Designing a minibinder for a Bacillus cereus phage ABA sandwich domain

The target is a phage ABA sandwich domain-containing protein from Bacillus cereus. Its site combines a strand edge, helices and neighboring loops.

Target sequence: MKKEKYVWNKEYTWDELNNFEKDELVAIFVMELDSIVGTEPNIEWYYNKYLEGGFHYTTFLPDALTLVRVLTKDNDIQFAVKYNGKEFMCCFHSITKTPIYSCCKTLEEAICLAALRHCKIEI

Starting binder, 71 residues: MARLELSKAFEKIIKEGNELEIIAVRNGKVYFRLKGSDDDGTHYHFYVVPIEEFEKFLQKLSKHVKKRKKK

The two are predicted to dock like this:
């Protein structure tokens, strides 16, 4: 079995990625599926599940809410959301720090971008 | 009971721009607050709801905003 996995390329911005690419970043770097997505039998499993509607973090709110549950499970990190009439603004932050919001037109996408940034992905 | 309170919370987020923040998740319930401001200053409202109702609430928010984009 041969090892293949995606490496994050800092040359891309969030808006340059399609939903599949965004969902894959979340799967790898937030949900820590890199050992699964990066191997041939596991990447085939991942793509089959994706085609069945799984791991659609940017377009299916229940999947995005899994990120909220995972990142806030210990109550050390708080999730915040607001809506300014045009975009949702989300962040994951420690209780002692000023929130830095990620802004997207959909709640799902704002959650995903905030989660990636919380996990130190420069995008 | 909890549904009536969430209806008020929905209006505060959508119409008044209040910030929702999860404070804690304990025993199958989500503890959250709404923070808002008006001419009288900053206001906080606190809510405790089952996890399932909180997730339905967020789905309602997302769905509402998606409908407005069709305008």
């Amino acid at each position: 079995m041969k090892k293949e996995k995606y490496v994050w390329n800092k040359e891309y911005t969030w808006d340059e990625l399609n939903n599949f690419e965004k969902d894959e970043l979340v799967a790898i770097f937030v949900m820590e599926l890199d050992s699964i997505v990066g191997t041939e039998p596991n990447i085939e499993w991942y793509y089959n599940k994706y085609l069945e509607g799984g791991f659609h973090y940017t377009t299916f709110l229940p999947d995005a809410l899994t990120l909220v549950r995972v990142l806030t499970k210990d109550n050390d990190i708080q999730f915040a959301v607001k809506y300014n009439g045009k975009e949702f603004m989300c962040c994951f932050h420690s209780i002692t720090k000023t929130p830095i919001y990620s802004c997207c037109k959909t709640l799902e996408e704002a959650i995903c971008l905030a989660a990636l940034r919380h996990c130190k992905i420069e995008i | 009971m909890a549904r009536l309170e969430l209806s008020k919370a929905f209006e505060k987020i959508i119409k008044e721009g209040n910030e929702l923040e999860i404070i804690a998740v304990r025993n199958g319930k989500v503890y959250f607050r709404l923070k808002g401001s008006d001419d009288d200053g900053t206001h906080y409202h606190f809510y405790v709801v089952p996890i399932e109702e909180f997730e339905k609430f967020l789905q309602k928010l997302s769905k509402h905003v998606k409908k407005r984009k069709k305008k």

The binder's first strand pairs with the target's strand at F79 and V81, while its second helix lies across target L61, L65, L107 and F88. All structures and outcomes here are computed by structure prediction, not measured in an assay. Each swap changes the binder and is judged against the best design so far.

Can I22->V be regarded as beneficial for engaging the target? No, it is predicted to be detrimental. Binder I22, in the first strand, hydrogen-bonds to target F79 through the backbone and rests against it. The valine variant has no reliable pose, so any lost packing is only an inference. Isoleucine stays.

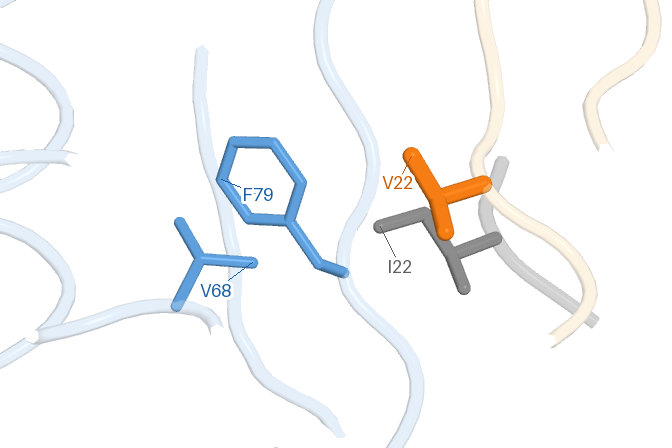
I22->V near target V68 and F79, with the old side chain gray, the new one orange and target residues blue. In every panel, a dashed line is a polar contact in that particular model; the text counts only contacts that most of the models share.

Does L58->M confer improved recognition? Yes, predicted recognition improves greatly. In the binder's second helix, leucine touches target L65, whereas methionine reaches both L65 and L107. Its longer, flexible side chain probably fits this hydrophobic patch better. The swap is carried forward.

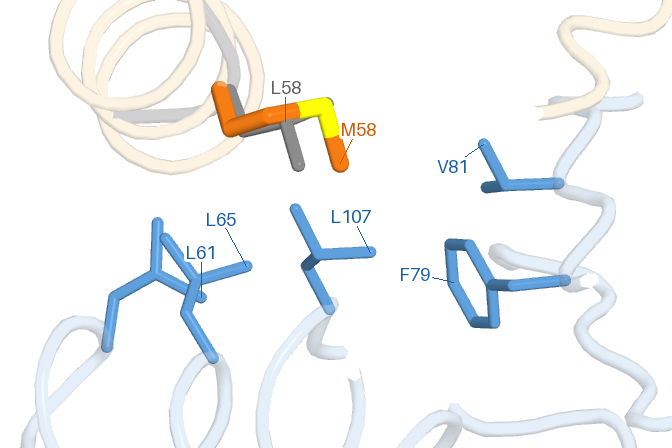
L58->M among target L61, L65, F79, V81 and L107.

Is the L20->M variant worse at binding than the best design so far? Yes, it is predicted to be worse. Both residues pair with the backbone of target V81 and lie against its side chain, so the contacts do not explain the decline. Leucine stays in this strand position.

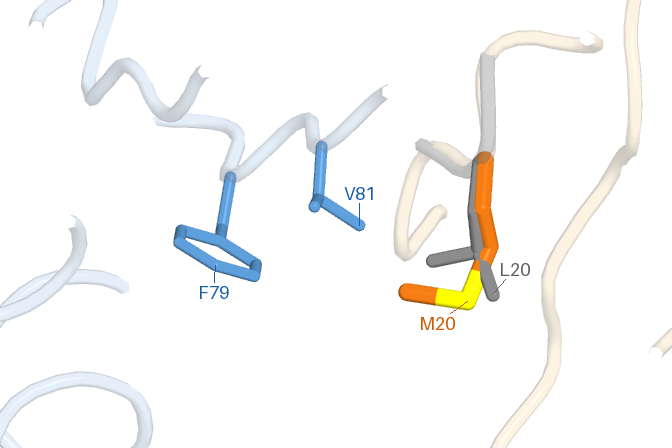
L20->M beside target F79 and V81.

Compared with the best design so far, does the M58->Q version bind better? No, predicted binding declines sharply. Methionine sits against target L65 and L107, while the glutamine variant cannot be placed with confidence. The two are similar in length, which suggests that a polar amide is poorly suited to these leucines.

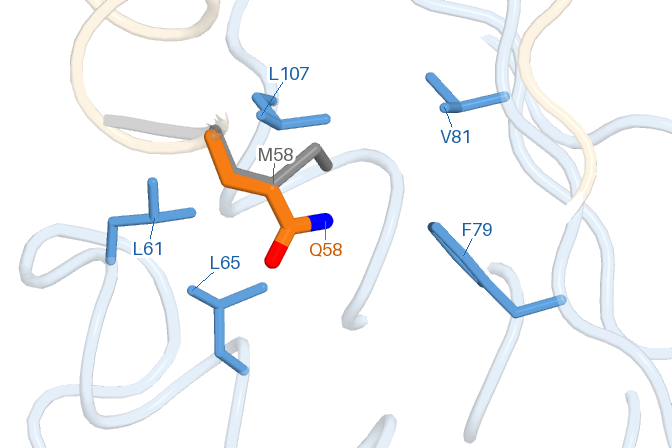
M58->Q, laid onto the earlier design's pose, among target L61, L65, F79, V81 and L107.

Would I51->E make the binder better? Probably yes, according to the prediction. Neither residue at this second-helix position touches the target steadily, so direct contacts do not account for the gain. A negative charge near target R69 might help, as might removing an exposed hydrophobic group. Glutamate is kept.

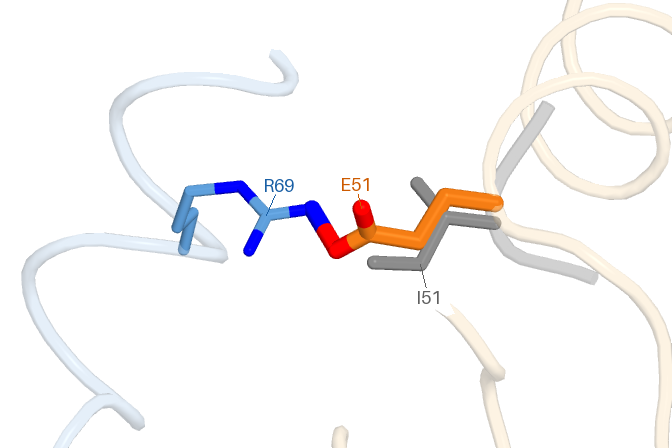
I51->E with target R69.

Does I22->V strengthen binding now that the binder carries M58 and E51? No, predicted binding stays about the same. Valine retains isoleucine's backbone bond and packing with target F79, and also touches V68. The improved interface may absorb a swap that the starting design could not. I22 remains.

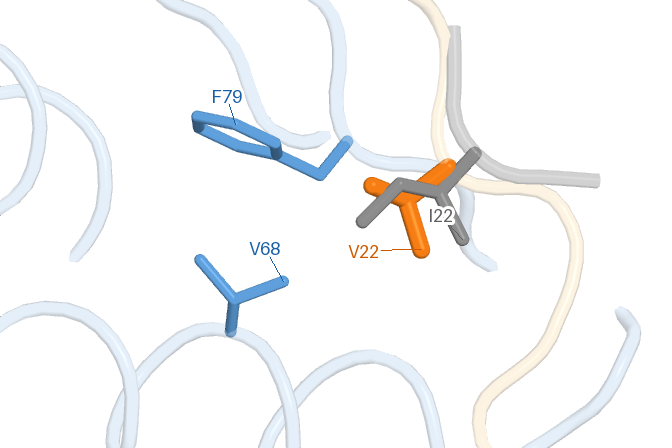
I22->V near target V68 and F79.

Can E55->D be considered beneficial? No, it is predicted to be inconsequential. In the current design, E55 of the second helix leans on target P62 and L65. The shorter aspartate keeps L65, gives up P62 and forms a salt bridge with target R69, while binder K66 loses touch with target T106. These changes may offset one another, and E55 stays.

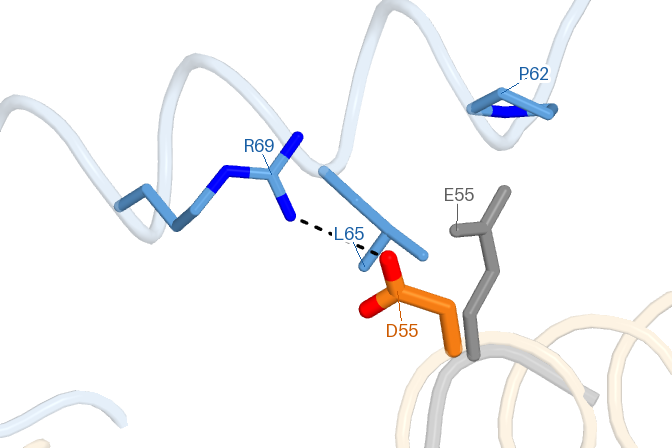
E55->D beside target P62, L65 and R69.

Does E21->A improve recognition of the target? Yes, predicted recognition improves. Glutamate in the binder's first strand lies against target Q78 and A80 and hydrogen-bonds to H93. Alanine loses that bond but keeps the packing. The bond may not repay the cost of confining a charged, flexible side chain here. Alanine is carried forward.

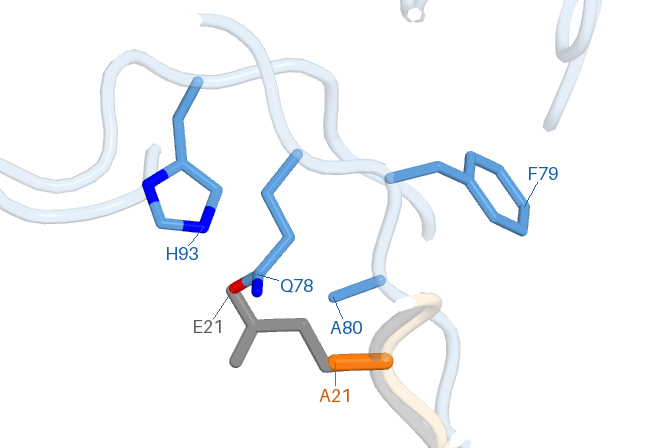
E21->A beside target Q78, F79, A80 and H93.

With A21 in place, is the E55->D variant worse than the best design so far? No, it is predicted to be equivalent. Aspartate again trades contact with target P62 for a salt bridge to R69 while staying on L65. An added salt bridge need not improve an interface, and the swap is not kept.

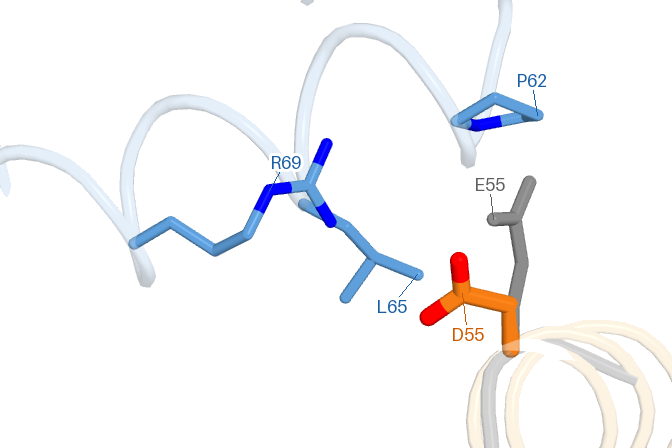
E55->D with target P62, L65 and R69.

Does the I23->L version bind better than the best design so far? No, predicted binding is on a par. Either side chain at this strand position only grazes target Q78, so the target probably has little means of telling them apart. I23 stays.

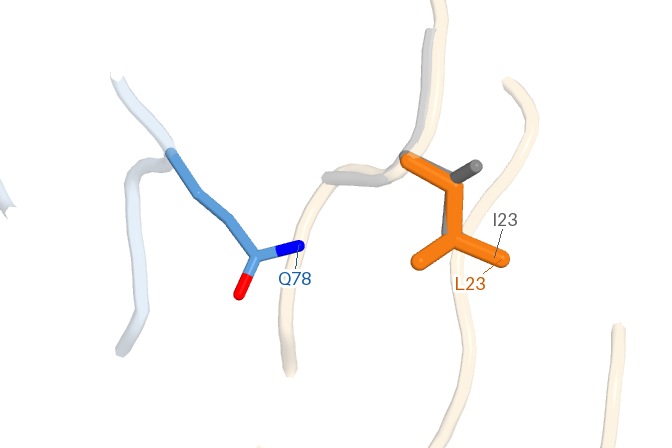
I23->L near target Q78.

Would I22->A make the binder better? Probably not; it looks far worse in the prediction. Alanine preserves the backbone bond to target F79 but no longer packs against it, and binder A21 loses contact with target A80. A new salt bridge from binder E51 to target R69 does not rescue the variant. Strand pairing here seems to need more hydrophobic bulk than a methyl group provides.

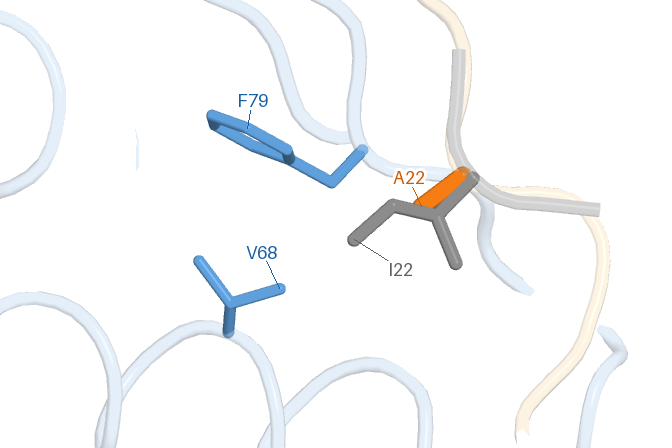
I22->A near target V68 and F79.

Does E55->R strengthen binding? No, modelled binding stays about the same. Arginine keeps the contact with target L65, loses P62 and puts a positive charge close to target R69. That even a charge reversal is tolerated suggests that charge matters little at this position. Glutamate stays.

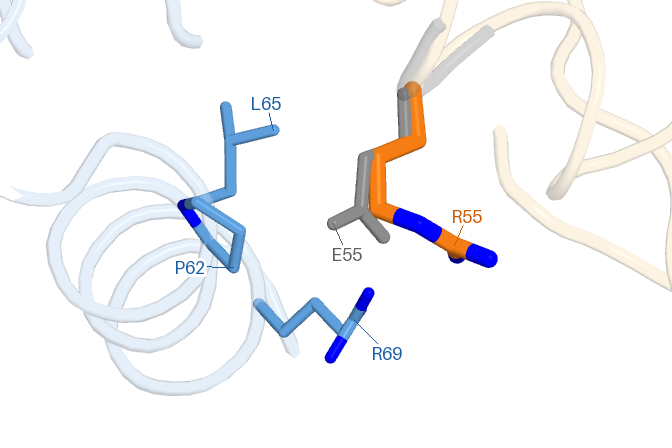
E55->R beside target P62, L65 and R69.

Can Q59->N be regarded as helpful? No, it is expected to make no real difference. Both amides touch target L61 from the binder's second helix, so glutamine's extra length appears unnecessary for this contact. The swap is not adopted.

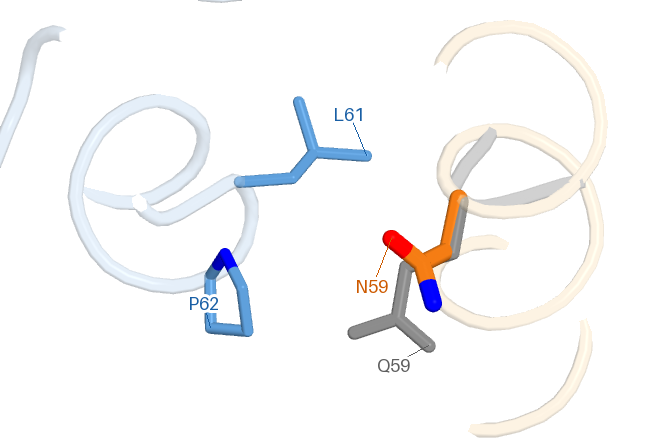
Q59->N beside target L61 and P62.

Does V65->A confer improved recognition? No, predicted recognition is unaffected. Late in the binder's second helix, alanine still meets target Y83 and F88, as valine does. A methyl group appears sufficient against these aromatic rings, though V65 is retained.

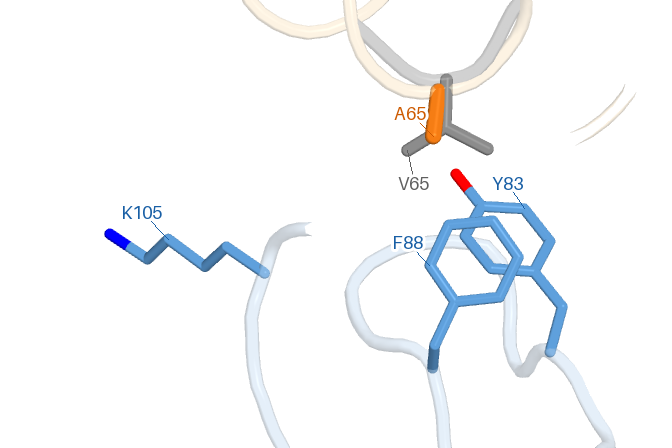
V65->A near target Y83, F88 and K105.

Is the S62->F variant worse at binding than the best design so far? Yes, it is predicted to be far worse. Binder S62, in the second helix, nestles against target L107 and hydrogen-bonds to E108. Phenylalanine yields no trustworthy pose. Its ring may crowd the interface, and it lacks the hydroxyl for that bond, but this variant cannot separate the two effects.

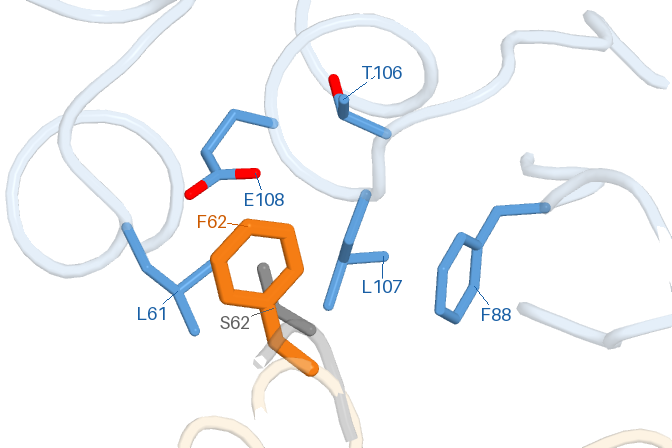
S62->F among target L61, F88, T106, L107 and E108.

Does the I22->K version improve on the best design so far? No, predicted binding declines. Lysine keeps the backbone bond and packing with target F79 and adds a hydrogen bond to T72. However, binder A21 loses target A80, and binder E55 loses target P62. Its long carbon chain may partly stand in for isoleucine, while its charge probably sits poorly in these largely nonpolar surroundings.

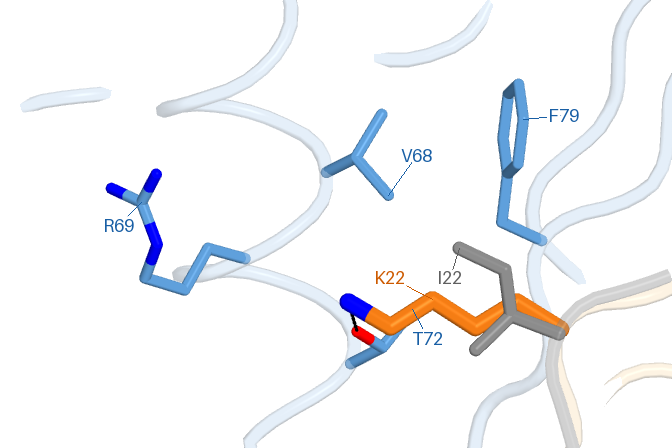
I22->K among target V68, R69, T72 and F79.

Would I22->L make the binder better? Probably not; predicted binding looks unchanged. Leucine maintains both the backbone bond and the packing with target F79. Binder E51 gains a salt bridge to target R69, while binder A21 loses contact with target A80. A hydrophobic side chain of the same size seems to serve equally well, and I22 stays.

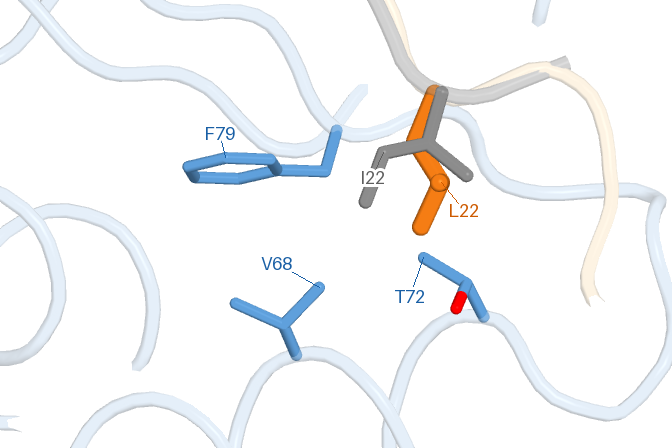
I22->L near target V68, T72 and F79.

The best design overall carries E21->A + I51->E + L58->M. It is predicted to bind far better than the start, with a confidently modelled interface.

Final binder: MARLELSKAFEKIIKEGNELAIIAVRNGKVYFRLKGSDDDGTHYHFYVVPEEEFEKFMQKLSKHVKKRKKK

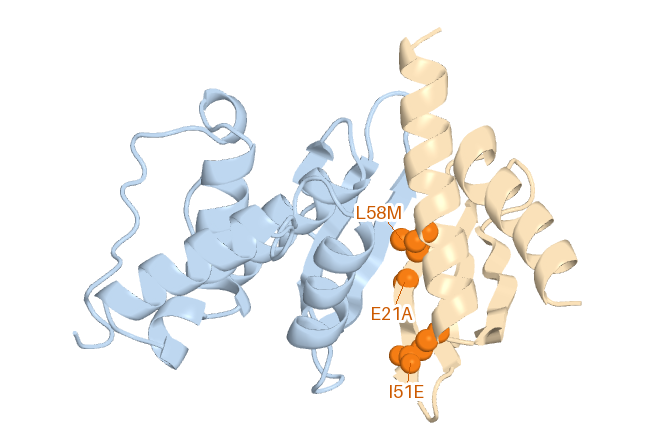
The final complex, with the target pale blue, the binder pale orange and side chains that differ from the start as orange spheres.

The predictions favor a binder that pairs its strand with target F79 and V81 and backs that pairing with nonpolar side chains. On the binder, position 20 prefers leucine to methionine, and position 21 prefers alanine to glutamate. Position 22 wants isoleucine or leucine against target F79, with valine tolerated only in the improved design.

Along the binder's helix, the predictions favor methionine at 58, although the final model retains its contact with target L65 and not L107. They also favor keeping the small, polar serine at 62, facing target L107 and E108, and placing glutamate at 51, for reasons that remain uncertain. Binder positions 23, 55, 59 and 65 accept the swaps tried without gain. The choices to avoid are alanine or lysine at 22, glutamine at 58 and phenylalanine at 62. On this target, well-fitted packing appears to matter more than extra side-chain hydrogen bonds or salt bridges.